# Mutations in a minibinder against archaeal ribonuclease P protein component 1

Target sequence: MTADILRHELIGLEIEVVTSPNSSLVGIKGKIIDETRNTLRIQGRGKVLTIMKNAIVFRASIGGRIVEIDGSSIMGRPEDRIKK

Starting binder sequence: ESYYEVFERVLDEILEELRRRPSLSQAAAAALMQRRLREAKRRFPSRRELFRNSTVSYRDGRVRLRWAGIQFFAPDVITMAEALLAFAARTLQ

Predicted complex (target, then binder):
């Protein structure tokens, strides 16, 4: 039903890392430009970072609304997430 | 009806109800949203996966939503519902 659709749902979101056990990640801002099974690629100012999904909770702007997304909840492929 | 159209109708109904009842606590509003999502599973059995395992709760000053395996947090239920509808527009077509 939604596997292919959910695969694209995160790409394009503008995000900011708000929580991480790795303090150097907190405050990183950028656009999600790619998603793998366990990582996000974030295009910031002049550089691309690859970050483990389960290393962050991030703030996202969606439809002009700010929500936080738990990166550990998006671990794995989109089709596997739907089952949970 | 498409998956998005069904989801939009359910979310719009939730938003209308919440806006009519601005005095609801966030806990009560979260319970209302969760109840409507679970009812929608029965209303639209051919689209039931849209609502499967969805939860909405209010705890520690935040609304927590689990939908499609993703966990979201927002400060209030109306913000959550509006964001979810916008998120679904990106993915359900």
């Amino acid at each position: 039903m939604t596997a292919d659709i959910l695969r694209h749902e995160l790409i394009g979101l503008e995000i900011e890392v708000v929580t991480s056990p790795n303090s150097s990640l907190v405050g990183i801002k950028g656009k999600i430009i790619d998603e793998t099974r366990n990582t996000l690629r974030i295009q910031g100012r002049g550089k691309v970072l690859t970050i483990m999904k389960n290393a962050i909770v991030f703030r996202a702007s969606i439809g002009g609304r700010i929500v936080e997304i738990d990166g550990s909840s998006i671990m794995g492929r989109p089709e596997d997430r739907i089952k949970k | 009806e498409s998956y998005y159209e069904v989801f939009e109708r359910v979310l719009d109904e939730i938003l209308e109800e919440l806006r009519r009842r601005p005095s609801l606590s966030q806990a009560a509003a979260a319970a209302l949203m969760q109840r409507r999502l679970r009812e929608a599973k029965r209303r639209f059995p051919s689209r039931r996966e849209l609502f499967r395992n969805s939860t909405v709760s209010y705890r520690d000053g935040r609304v927590r939503l689990r939908w499609a395996g993703i966990q979201f947090f927002a400060p209030d239920v109306i913000t959550m519902a509006e964001a979810l509808l916008a998120f679904a527009a990106r993915t359900l077509q």

The site on archaeal ribonuclease P protein component 1 includes a strand, Arg65 to Asp70, and a patch formed by Glu9, Leu10, Leu13 and Ile62. The 93-residue binder pairs its third strand with the former and lays its third helix across the latter.

All structures and binding changes are computed by a predictive model rather than measured. Each variant is built on the incumbent, the best design so far.

## 1. L50Y and F72Y

Binder loop residue Leu50 grazes target Met1, and Phe72, in strand 3, rests on target Ile69. The double variant is predicted to bind far worse and is discarded. Tyr50 hydrogen-bonds to the target's Thr2 backbone and Tyr72 stays on Ile69, but binder Phe87 loses target Leu10. Neither mutation can be blamed individually.

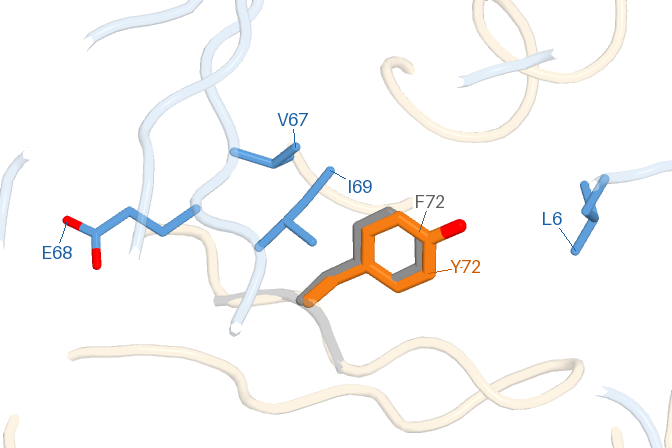
F72Y (old side chain gray, new orange) is shown with target Leu6, Val67, Glu68 and Ile69 (blue). Each close-up shows one of several predicted models, with close polar atoms joined by dashes; some don't hold up in repeat predictions, and the text doesn't count them.

## 2. F73R

Binder Phe73, in strand 3, lies against target Glu68 and pairs with its backbone. The model says F73R strengthens the interface, so it is carried forward. Arg73 keeps the pairing and forms a salt bridge with target Asp70, which loses a hydrogen bond to binder Gln71. A positive charge likely suits this acidic strand better than a ring does.

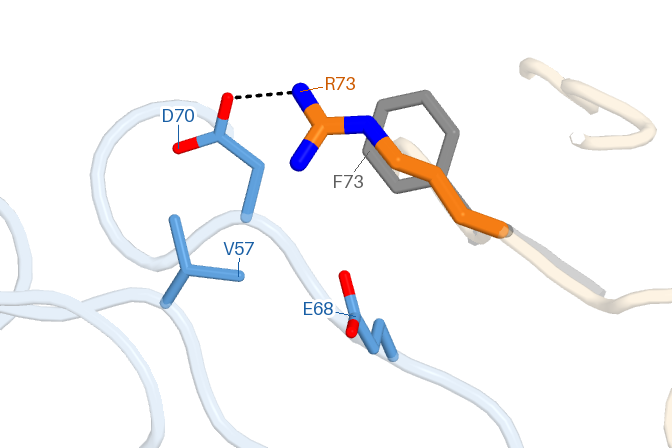
F73R is shown with target Val57, Glu68 and Asp70.

## 3. Q71V and T91A

Binder Gln71, in strand 3, hydrogen-bonds through its backbone to target Asp70 and Ser73, while Thr91, in helix 3, brushes target Ile5 and Glu9. Versus the incumbent, the variant is predicted to bind better, and both mutations are kept. Val71 retains those bonds and packs against Asp70, and Ala91 settles against Glu9. Valine's preference for strands and alanine's for helices may each help, but their effects cannot be separated.

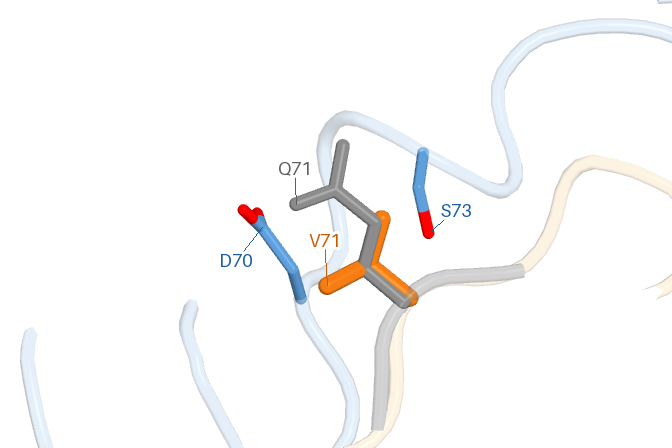
Q71V is shown with target Asp70 and Ser73.

## 4. W67F and F72Y

Binder Trp67, in strand 2, just reaches target Leu6, and Phe72 sits on target Ile69. When both mutations are applied, binding is expected to weaken, so neither is kept. Phe67 meets Leu6 and Tyr72 hydrogen-bonds to target His8, but the binder loses Arg73's salt bridge and Phe87's contact with target Leu10. Both F72Y variants lose that Leu10 contact, which casts suspicion on the added hydroxyl without isolating it.

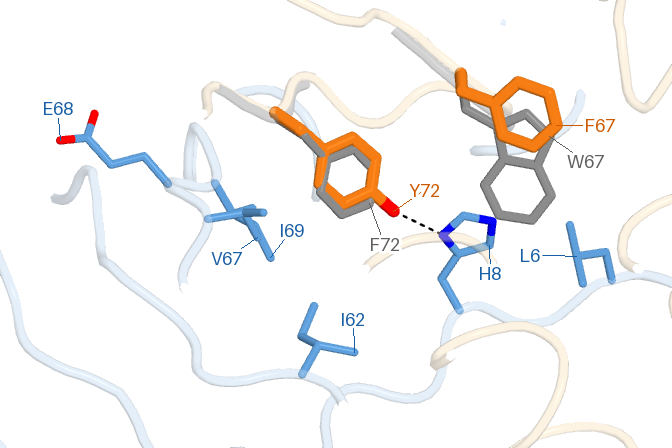
W67F and F72Y are shown with target Leu6, His8 and Ile69.

## 5. L11S

Binder Leu11, in helix 1, has no stable contact with the target. Adding L11S is predicted to make binding much weaker, and leucine stays. Ser11 also has no partner, while contacts shift at both ends of the binder. A small polar residue may loosen the binder's own hydrophobic packing.

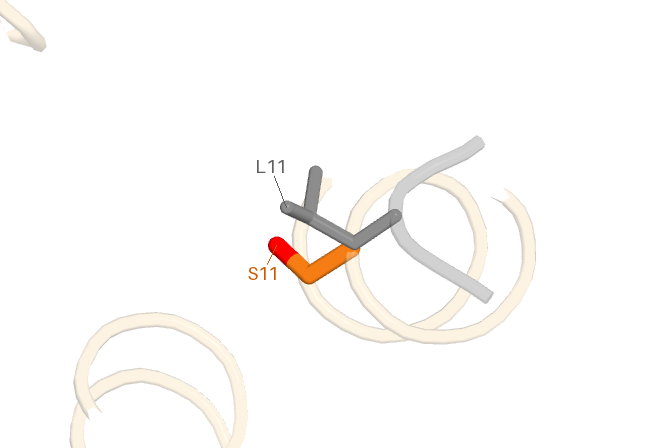
L11S is shown, with no target residue near enough to draw.

## 6. R73E

Binder Arg73 pairs with the backbone of target Glu68 and bridges to Asp70. Relative to the incumbent, R73E greatly weakens the modelled association and is rejected. Backbone pairing survives, but the salt bridge vanishes and Glu73 sits close to the like-charged Glu68, suggesting repulsion.

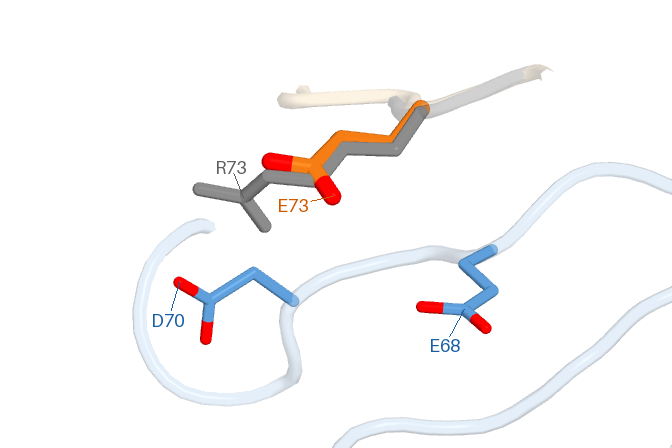
R73E is shown with target Glu68 and Asp70.

## 7. A91E

Binder Ala91, in helix 3, rests against target Glu9. The A91E variant is expected to bind far worse, so alanine remains. Glu91 still touches Glu9, while binder Leu92 and Gln93 release target Ile5 and Arg7. A larger, acidic side chain beside Glu9 may push the binder's end away.

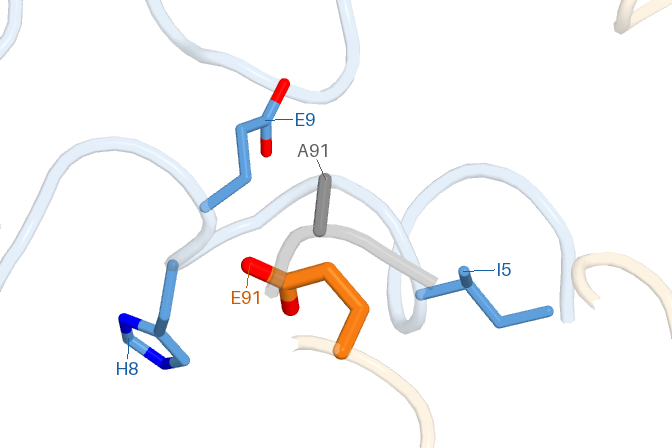
A91E is shown with target Ile5, His8 and Glu9, the old binder overlaid on the new pose.

## 8. A68K

Binder Ala68, in the loop before strand 3, touches target Ile82. The model says A68K strengthens the interface, and this variant becomes the incumbent. Lys68 forms a salt bridge with target Glu9 and lies along Arg81 and Ile82. Binder Tyr4 gains a hydrogen bond to Glu9, and binder Ile70 reaches Arg81. Lysine likely supplies both a complementary charge and a longer chain for packing.

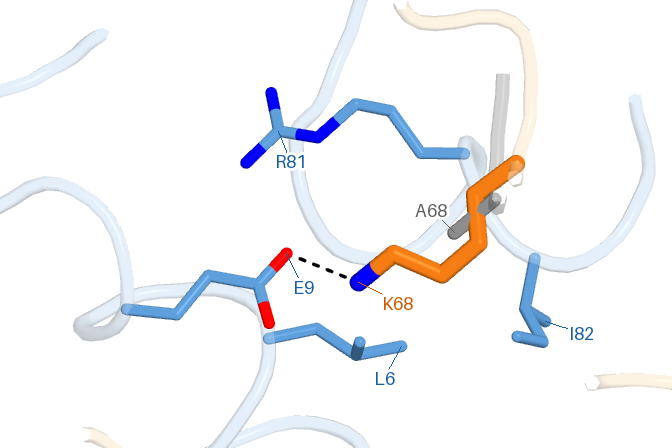
A68K is shown with target Leu6, Glu9, Arg81 and Ile82.

## 9. R90I

Binder Arg90, in helix 3, hydrogen-bonds to the target backbone at Glu9 and Ile11 and leans on Leu13. Versus the incumbent, R90I is predicted to bind worse and is dropped. Ile90 only skims target Gly63. Its side chain cannot donate hydrogen bonds and seems too short to replace arginine's packing.

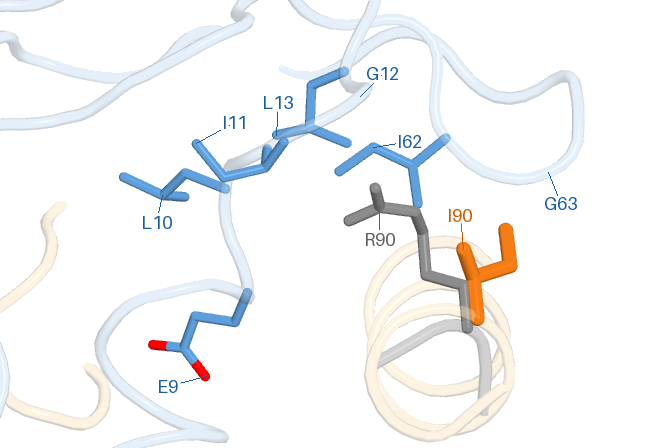
R90I is shown with target Glu9, Ile11, Leu13 and Gly63.

## 10. F87L

Binder Phe87, in helix 3, packs against target Glu9, Leu10 and Ile62. When F87L is applied, contact with the target is expected to weaken, so phenylalanine stays. Leu87 misses Leu10, and the binder also loses contacts with target Arg81 and Ile82. The smaller side chain probably fills this largely hydrophobic patch less well.

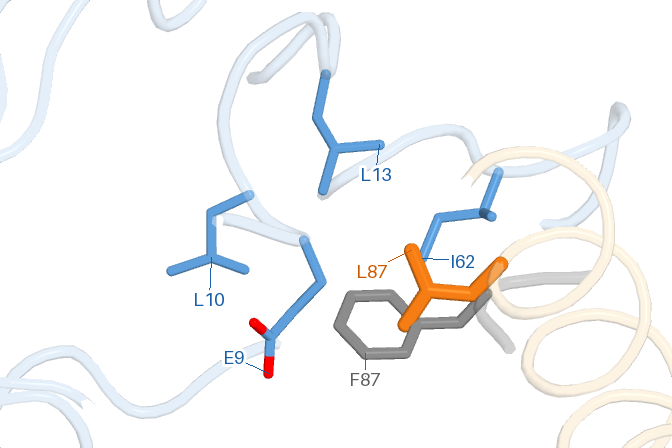
F87L is shown with target Glu9, Leu10, Leu13 and Ile62.

## 11. V71Y

Binder Val71 lies against target Asp70 and Ser73 and bonds to both through its backbone. Adding V71Y leaves predicted binding about the same, and valine is retained. Tyr71 keeps the bonds but loses the packing against Asp70, while binder Arg73 gains a salt bridge to target Glu68. The backbone may matter more here than side-chain size.

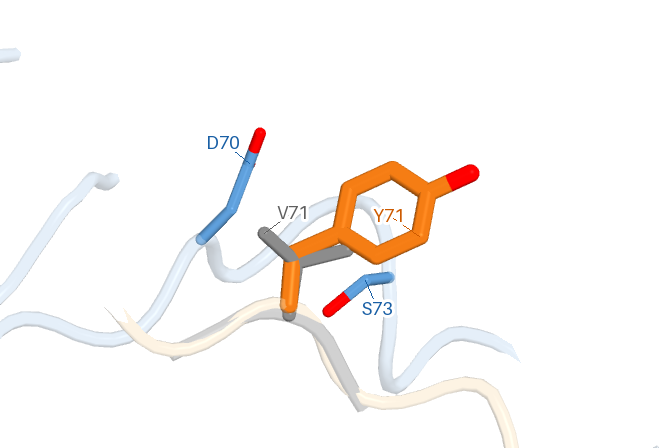
V71Y is shown with target Asp70 and Ser73.

## 12. R90F

Binder Arg90 reaches the target's Glu9 and Ile11 backbone, as well as Leu13. Relative to the incumbent, R90F weakens the computed association and is not adopted. Phe90 covers target Ile11, Gly12 and Leu13, but this packing apparently cannot make up for the lost hydrogen bonds.

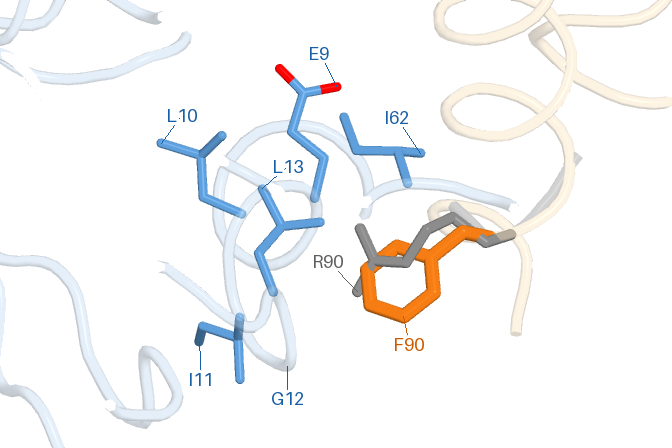
R90F is shown with target Glu9, Ile11, Gly12 and Leu13.

## 13. R52L

Binder loop residue Arg52 hydrogen-bonds to the backbone of target Ile82. The R52L variant is predicted to bind worse and is set aside. Leu52 finds no lasting contact, and binder Ile70 loses target Arg81. Arginine likely tethers the loop to the target's C-terminal region in a way a nonpolar side chain cannot.

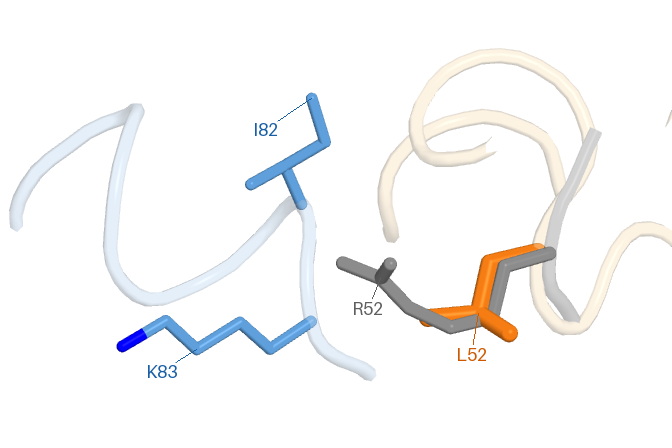
R52L is shown with target Ile82 and Lys83.

## 14. P75H

Binder Pro75, in the loop after strand 3, lightly touches target Ile66. The model says P75H leaves the interface about as strong, and the incumbent stands. His75 makes no consistent contact, suggesting that this position contributes little.

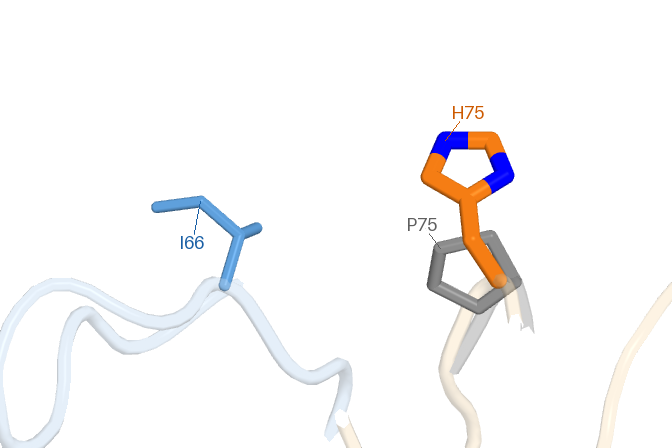
P75H is shown with target Ile66.

## 15. F87I

The ring of binder Phe87 spans target Glu9, Leu10 and Ile62. Versus the incumbent, F87I is predicted to bind far worse and is rejected. Like leucine, Ile87 fails to reach Leu10. The contacts do not explain the larger penalty, though isoleucine's branching near the backbone may suit the helix less well.

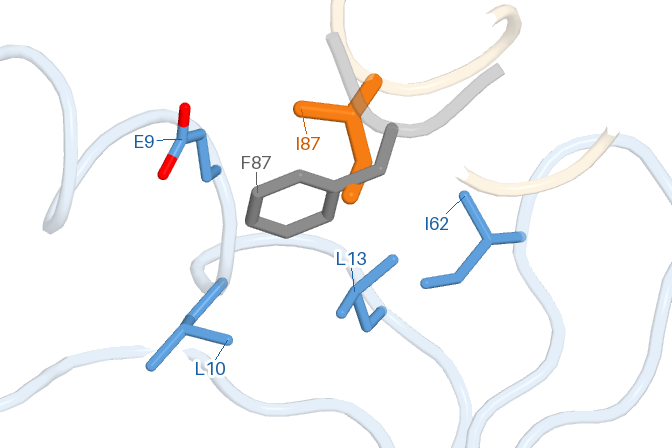
F87I is shown with target Glu9, Leu10, Leu13 and Ile62.

## 16. R90W

Binder Arg90 links helix 3 to the target backbone at Glu9 and Ile11. With R90W, binding is expected to weaken, and arginine is kept. Trp90 lies over target Ile11, Gly12 and Leu13 and preserves the hydrogen bond to Ile11, but not that to Glu9. Its lone side-chain donor probably cannot replace arginine's branched polar tip.

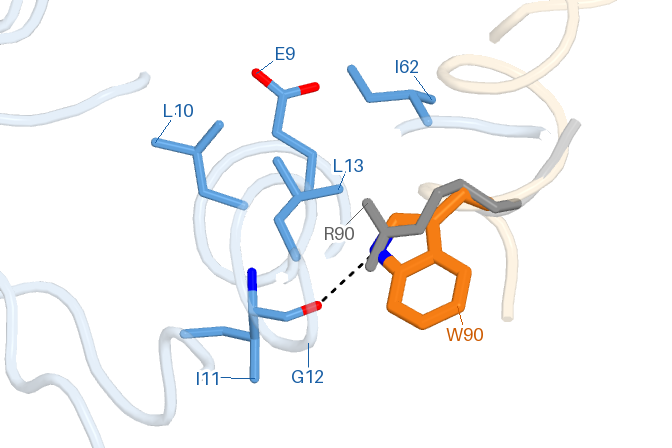
R90W is shown with target Glu9, Ile11, Gly12 and Leu13.

## Final design and target preferences

Best design: ESYYEVFERVLDEILEELRRRPSLSQAAAAALMQRRLREAKRRFPSRRELFRNSTVSYRDGRVRLRWKGIVFRAPDVITMAEALLAFAARALQ

This design carries A68K, Q71V, F73R and T91A. It is predicted to bind far better than the starting binder, and its interface is modelled with confidence.

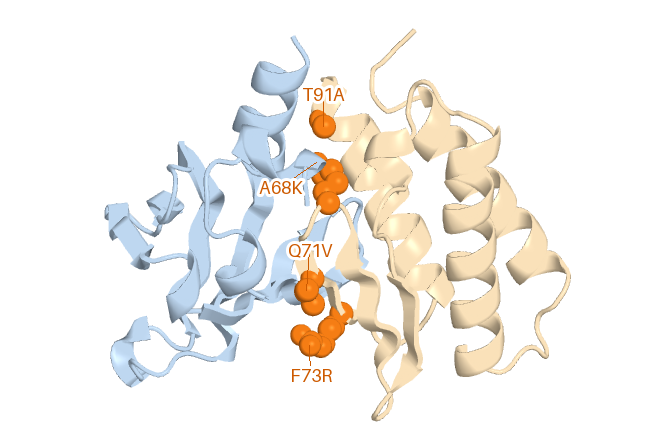
The final complex is shown with the target pale blue, the binder pale orange and the mutated side chains as orange spheres.

The predictions favor a binder strand that pairs with target Asp70 and Glu68 through positions 71 and 73, with Phe72 resting on target Ile69. Position 71 accepts valine or tyrosine. Position 73 does best with arginine, although its salt bridge to Asp70 is absent from the final model, so the benefit may reflect general charge complementarity. In the binder's loops, long basic side chains are favored: Lys68 for target Glu9 and Arg52 for the target's Ile82 backbone.

On binder helix 3, the predictions favor Phe87, whose ring reaches target Leu10, and Arg90, which bonds to the target backbone at Glu9 and Ile11. A small residue fits position 91, though alanine's gain is seen only together with Q71V.

They disfavor glutamate at binder positions 73 and 91, smaller aliphatic residues at 87, hydrophobic replacements for Arg52 or Arg90, and serine in place of Leu11, which may support the fold. Tyrosine at 72 remains suspect, since it appears only in double variants predicted to bind worse.